The target is an ABM domain-containing protein.

Target sequence: METFVITLSAKPGAEDKVADFYVSQQAEYDNADGFISRQLLKAKTGTMLEAVKQRYTAEELAKHPEQGHSHDEPATHFIIIEQWESVDKRMEFSQSRDKGPERELFPNLMPDHTHEFYTDITP

Starting binder sequence: SAHERKKQELKRQLREAVRARSMDAVLEILGAVTDEEVSALMAALAEVFAELRRQGDEEGARMIGRAASLLFHFEYIQ

A model of the two together, with the target as the first chain:
């Protein structure tokens, strides 16, 4: 069993469109040879910052470097976690797909992304 | 040829987007091509990248490199 992880971010305001696109792909995955499971994770943006603010005073927080604060609304991060029988099966799935719909998504994305296979190193 | 004309059109658009330092404009260009135009887009990205490097425009080259990486990963991996 092989774990494949995709990370990407939607531009501010595009999070629903990006989420809807990846949800819509599920049927292609469900029918793919060697597919096991897929989890689509959408960041609860701001949840960690709010939790920190509830536990520390503004004076305490001011003693540390600011973390990603901006006037602009933040991008929404997504993690897609897939389980496959093999690397070869995942790559065969990739090669079989029409890529046009994904290119149309590009104007809604931040350019930063990752794609990789992972080994579980949990004891 | 249609490939060469499309490539030159895409290069012009990419140069304008880079001049404006607008990664959003670069991504709009990538999203607008058809399946048949992907080859011309890849060639345009490679040529504009080389032009920017020759000019010493490292920020512009990085913008184009990020776009090329995105296109590659989505066309061949995703």
């Amino acid at each position: 069993m092989e774990t494949f992880v995709i990370t990407l971010s939607a531009k501010p305001g595009a999070e629903d469109k990006v989420a809807d696109f990846y949800v819509s792909q599920q049927a292609e995955y469900d029918n793919a040879d060697g597919f096991i499971s897929r989890q689509l994770l959408k960041a609860k943006t701001g949840t960690m910052l709010e939790a920190v603010k509830q536990r520390y005073t503004a004076e305490e927080l001011a003693k540390h470097p600011e973390q990603g604060h901006s006037h602009d609304e933040p991008a929404t991060h997504f993690i897609i976690i897939e389980q496959w029988e093999s690397v070869d099966k995942r790559m065969e799935f990739s090669q079989s797909r029409d890529k046009g719909p994904e290119r149309e998504l590009f104007p809604n994305l931040m350019p930063d992304h990752t794609h990789e296979f992972y080994t579980d190193i949990t004891p | 040829s249609a490939h060469e004309r499309k490539k030159q059109e895409l290069k012009r658009q990419l140069r304008e987007a880079v001049r404006a330092r607008s990664m959003d404009a670069v991504l709009e260009i990538l999203g607008a091509v058809t399946d048949e135009e992907v080859s011309a887009l890849m060639a345009a990205l490679a040529e504009v990248f080389a032009e920017l490097r020759r000019q010493g425009d490292e920020e512009g080259a990085r913008m184009i490199g990020r776009a090329a990486s995105l296109l590659f990963h989505f066309e061949y991996i995703q």

Every structure and binding outcome here comes from computation, not from experiment.

The first variant is R66F+L71E, and its predicted binding falls far below that of the starting design. Binder R66, in helix 4, originally rests against target P111 and forms a salt bridge with target D112, while binder L71 grazes target R103 and F106. The variant cannot be placed reliably on the target, so there are no new contacts to inspect. Losing the charge pair and putting an acid beside an aromatic ring are both plausible costs. The starting design remains the template, the best design so far and the one that receives the next edits.

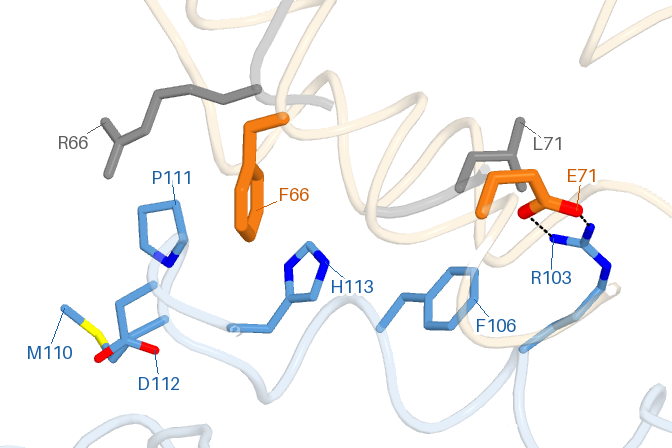
R66F+L71E near target R103, F106, P111 and D112, with old side chains in gray, new ones in orange and target residues in blue. Dashes in these pictures mark polar contacts in a single prediction; the text follows the consensus of the predictions, so the two can differ.

The predicted grip of the H73F+F74L+Q78N variant tightens. Binder F73 keeps the histidine's contacts with target H113 and H115 and also reaches the hydrophobic I6 and L8 on a target strand. Binder L74 stays against target F106 and L109, trading E102 and H115 for L105. At the binder's C terminus, the shorter N78 gives up target I6 and H115 but keeps the hydrogen bonds to Y22 and R97 and lies against Y22 and E102. The nonpolar surfaces may now be better matched, though no single edit can take the credit. All three enter the template.

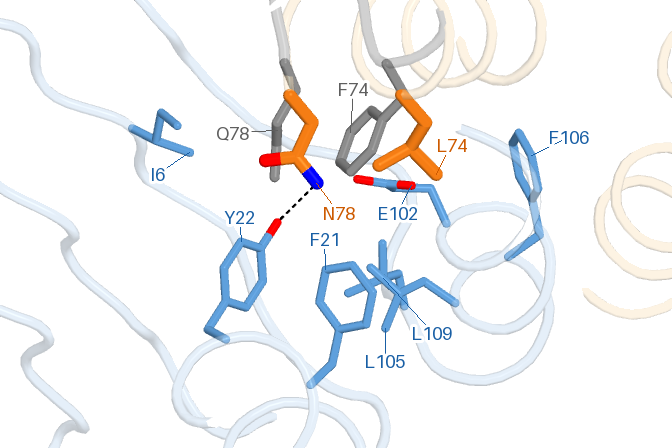
Q78N and F74L among target I6, Y22, E102, L105, F106 and L109.

With L27F, the binder's modelled hold on the target loosens. Binder L27, in helix 2, only brushes target K11, F106 and L109, whereas the phenylalanine presses on target F106 and P111. The added contact does not explain the decline, although the site may suit a more compact side chain. The template keeps L27.

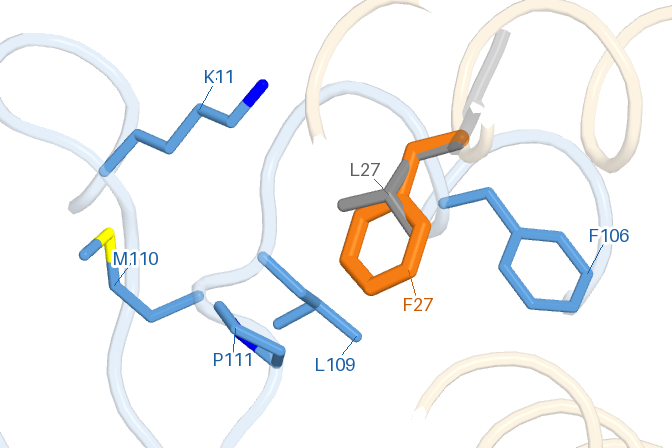
L27F beside target K11, F106, L109 and P111.

With E28V+F73Q+L74R, the binder is expected to bind far less avidly. No dependable bound structure emerges, but the template shows what is at stake. Binder E28 is marginal, just reaching target P107, while binder F73 and L74 cover target I6, L8, L105, F106 and L109. An amide and a positive charge are costly to strip of water against such a greasy surface, which probably contributes. The edits are dropped.

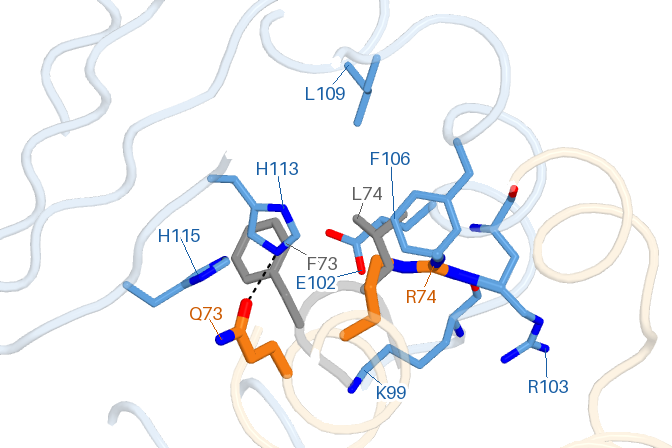
L74R and F73Q near target E102, F106, L109, H113 and H115.

Variant L71A+Y76F is predicted to be affinity-enhancing. Both edits lie in binder helix 4. A71 still touches target F106, as the leucine does in the template, and F76, lacking the tyrosine hydroxyl, remains only loosely beside target S94 and K99. These essentially unchanged contacts explain neither the gain nor which edit supplies it. Both are carried forward.

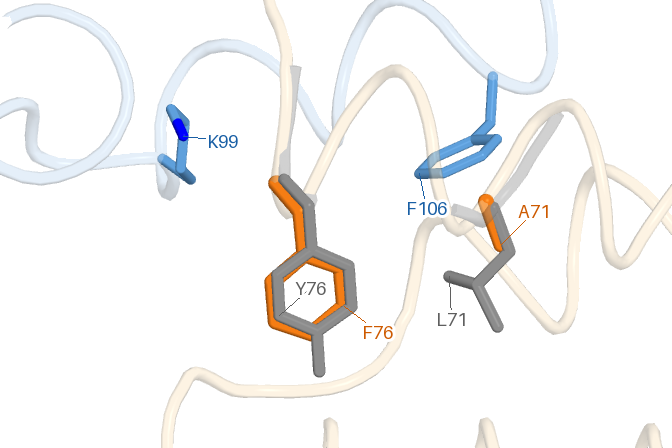
Y76F and L71A with target K99 and F106.

On this updated template, L27F leaves computed affinity lower. The ring again replaces the leucine's glancing contacts with firmer ones to target F106 and P111, and binder L70 picks up target L109. The same result in two backgrounds suggests that the drawback belongs to the phenylalanine itself. L27 stays.

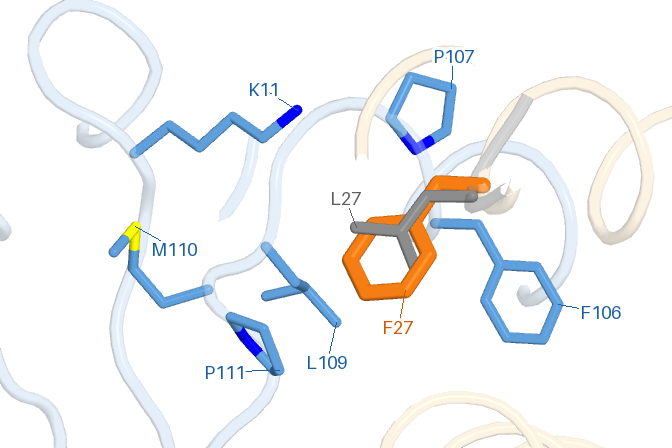
L27F near target K11, F106, P107, L109 and P111.

Per the model, binding after G31L+L70M+L74M moves sharply downward, and no trustworthy complex is obtained. In the template, binder G31 sits close to target R103 and F106, binder L70 lies against target F106 and H113, and binder L74 meets target L105 and F106. All three edits thus surround one target ring. A leucine may not fit where glycine sits, and flexible methionines may pack less snugly than branched leucines, but these effects cannot be separated. The template stands.

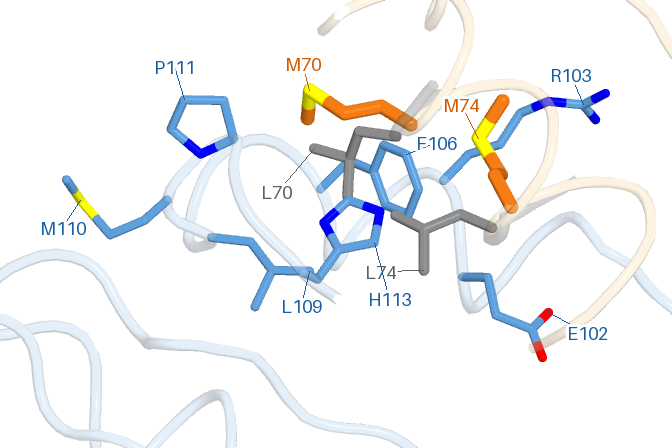
L70M and L74M around target R103, F106, L109 and H113.

The predicted grip of the R66K variant neither tightens nor loosens appreciably. Binder K66 preserves the arginine's contact with target P111 and its salt bridge to target D112, and adds some packing against D112. Either long, positive side chain seems able to serve this acidic spot on a target loop. With no clear gain, the template retains R66.

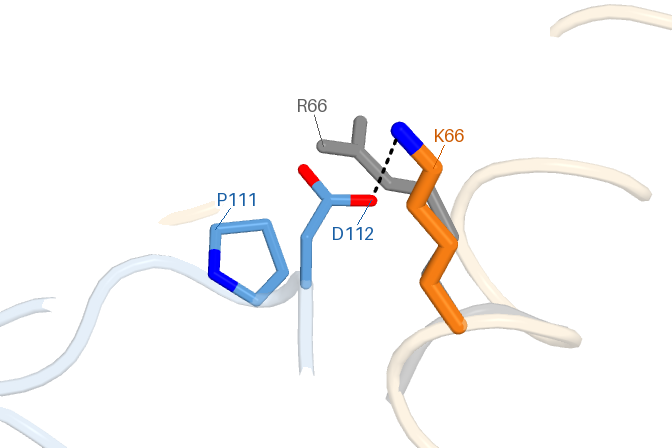
R66K facing target P111 and D112.

With L27M, the binder's computed hold weakens. Methionine extends to target F106, L109 and P111, where leucine makes light contact at most, and binder L74 shifts from target L105 to E102. Like phenylalanine, it fills more of this site and fares worse, a reminder that more contact need not mean a better fit. The edit is not kept.

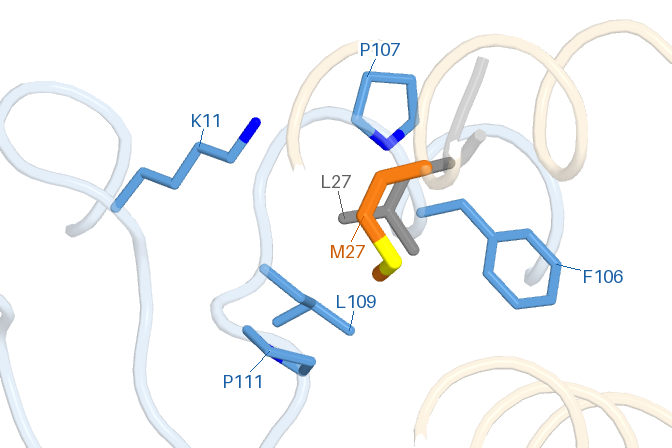
L27M beside target K11, F106, P107, L109 and P111.

With L27M+F73H, the model suggests the binder may well bind less avidly. Binder M27 again meets target F106, L109 and P111. Binder H73 keeps target H115 but loses the phenylalanine's contacts with I6 and H113, and binder N78 loses its hydrogen bond to target Y22. A smaller, more polar ring looks like a poorer partner for I6, but L27M is unfavorable alone, so the histidine's share is uncertain. Neither edit is adopted.

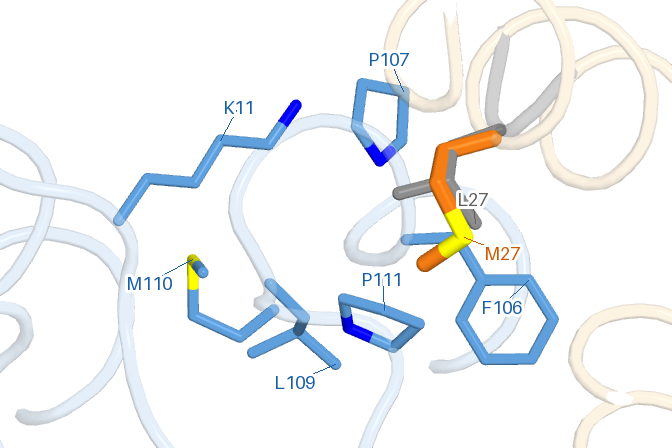
L27M with target F106, P107, L109, M110 and P111.

Variant D35A+F73V is computed to be strongly affinity-lowering. In binder helix 3, alanine removes the salt bridge from D35 to target R103, along with a potentially repulsive approach to target D98. The short binder V73 reaches target H115 but neither I6 nor H113. Nearby, binder A71, L74 and N78 lose interactions with target F106, L105 and Y22, respectively, as they do in the H73 variant. This hints that a large residue at 73 helps seat the end of the helix, although D35A may also contribute. The template is unchanged.

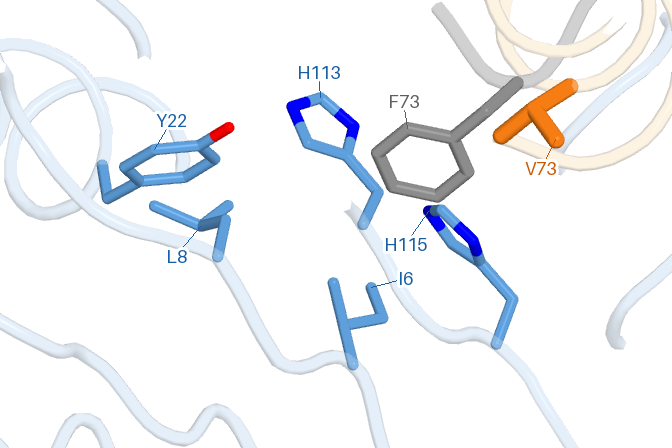
F73V among target I6, L8, Y22, H113 and H115.

It would seem that V38W+S69F+N78E leaves predicted affinity much lower, with no credible bound arrangement. Binder V38 and S69 only skim target R103 and H113, respectively, and large aromatic replacements could crowd those edges. Binder N78 hydrogen-bonds to target Y22 and lies against target E102, so a glutamate there could bring like charges together. Any of these may be responsible, and all are discarded.

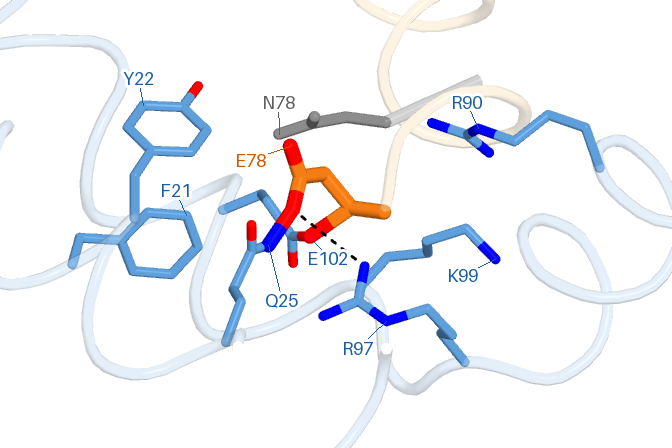
N78E near target F21, Y22, R90, R97, K99 and E102.

Modelled binding after E75R moves far above that of the template. Binder E75, in helix 4, forms a salt bridge with target R103 and a backbone hydrogen bond to target K99. The arginine instead hydrogen-bonds to the backbone of K99 and lies against target F106. Target R103 also loses its salt bridge with binder D35, but gains hydrogen bonds to the binder backbone at G31, A32 and V33, around the end of helix 2. A reasonable inference is that R103 is better accommodated there, where a helix leaves carbonyl groups exposed, while the long arginine helps cover F106. R75 joins the template.

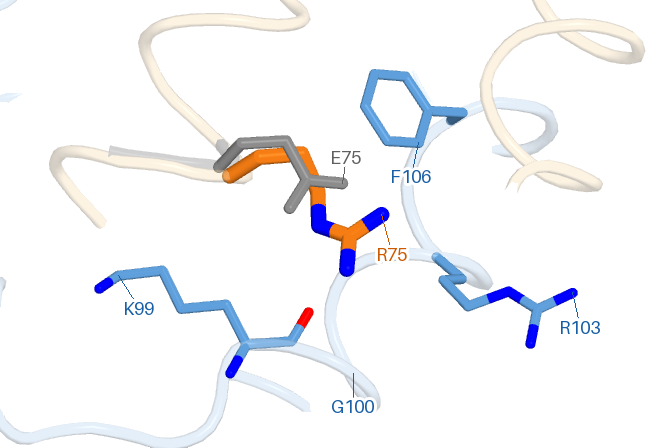
E75R beside target K99, G100, R103 and F106.

The computed grip of the F73M variant loosens greatly. Binder M73 still touches target H113 and H115 but no longer reaches I6, and a regained contact between binder I77 and target H115 does not compensate. This edit isolates position 73 and shows that a hydrophobic side chain alone is not enough. Histidine, valine and methionine all miss target I6, which suggests that the reach and flat shape of the phenyl ring matter. F73 stays.

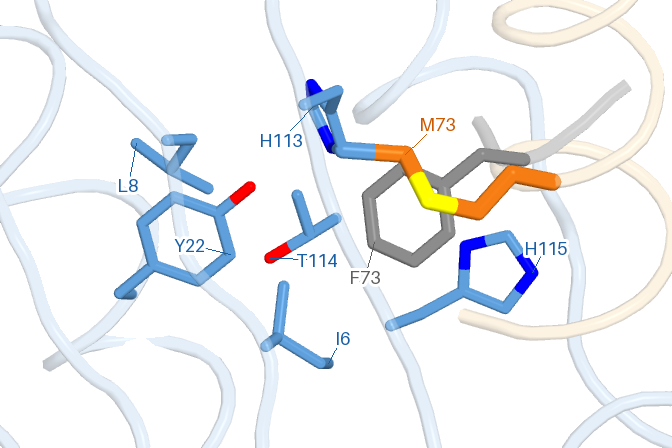
F73M among target I6, L8, Y22, H113 and H115.

With R66F+F76L, the binder's predicted hold slackens markedly. Binder F66 rests on target P111 and D112 but cannot form the arginine's salt bridge. Binder L76 gains a backbone hydrogen bond to target S94, which F76 only grazes, yet binder N78 loses its contacts with target Y22 and E102. Since lysine is tolerated at 66, the missing charge is a likely cost, though the disturbed C terminus could matter as much. The template takes neither edit.

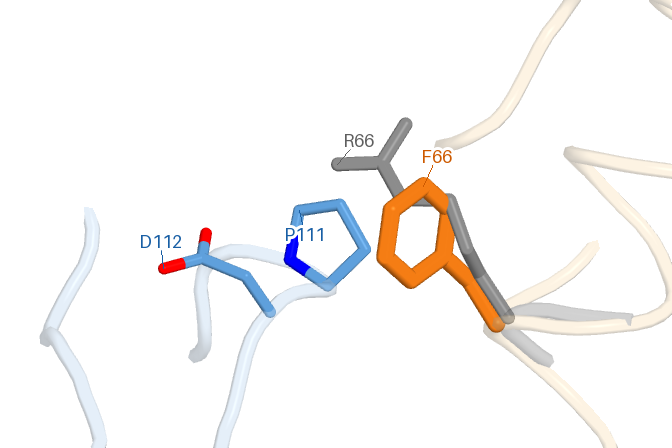
R66F facing target P111 and D112.

With L70A, the binder is expected to bind much less avidly. Binder L70 spans target F106 and H113 from helix 4, and with alanine there the complex can no longer be modelled with confidence. A methyl group probably leaves a gap in the middle of the interface. The template keeps L70.

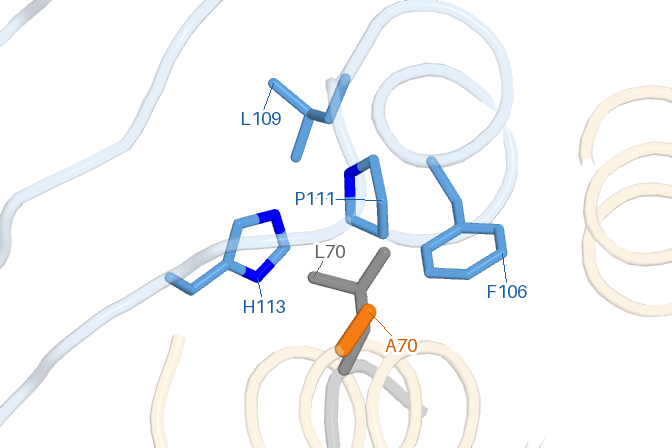
L70A near target F106, L109, P111 and H113.

Variant M23F+A71R is predicted to lower affinity substantially. Binder F23, in helix 2, touches target P111 as the methionine does, and binder R71 keeps the alanine's contact with target F106. Some nonpolar contacts appear elsewhere, but target R103 loses its hydrogen bonds to the backbone of binder G31 and A32. A bulky positive residue at 71 may disturb R103, although M23F cannot be excluded as a cause. Both edits are left out.

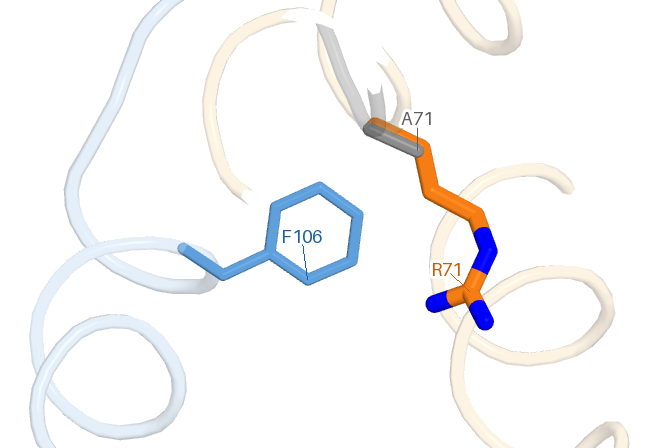
A71R beside target F106.

The best design overall carries H73F+F74L+Q78N, L71A+Y76F and E75R. Its interface is modelled with confidence, and it is predicted to bind far better than the starting design.

Final binder sequence: SAHERKKQELKRQLREAVRARSMDAVLEILGAVTDEEVSALMAALAEVFAELRRQGDEEGARMIGRAASLAFFLRFIN

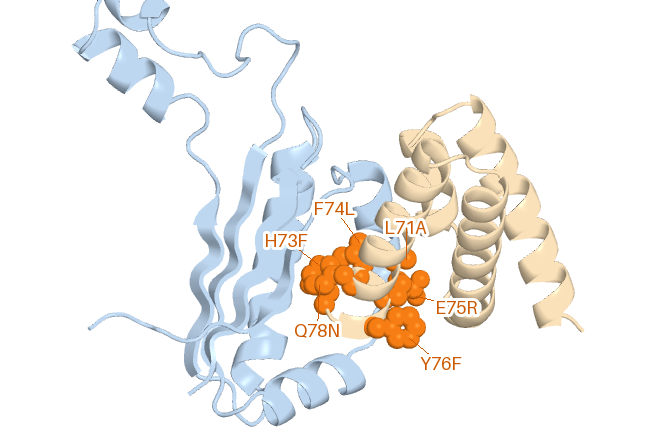
The whole final complex, with the target in pale blue, the binder in pale orange and side chains that differ from the start as orange spheres.

The predictions favor a binder whose helix 4 presents closely fitted nonpolar side chains. The clearest cases are phenylalanine at binder position 73, reaching target I6, H113 and H115, and leucine at 70, against target F106 and H113. Binder L30, A71 and L74 add to the cover over target F106, and binder N78 offers a small neutral amide to target Y22 and E102. The evidence for binder A71, L74, F76 and N78, however, comes only from combined edits.

Around this core, the predictions favor arginine over glutamate at binder position 75, with target R103 meeting the binder backbone at 31 to 33, and either arginine or lysine at 66, opposite target D112. They disfavor phenylalanine or methionine at binder position 27, alanine at 70, and replacements at 73 that fall short of target I6. Combined edits also suggest, less firmly, avoiding charges at binder positions 71 and 74, an acidic side chain at 78, loss of the positive charge at 66, and added bulk at 31, 38 and 69.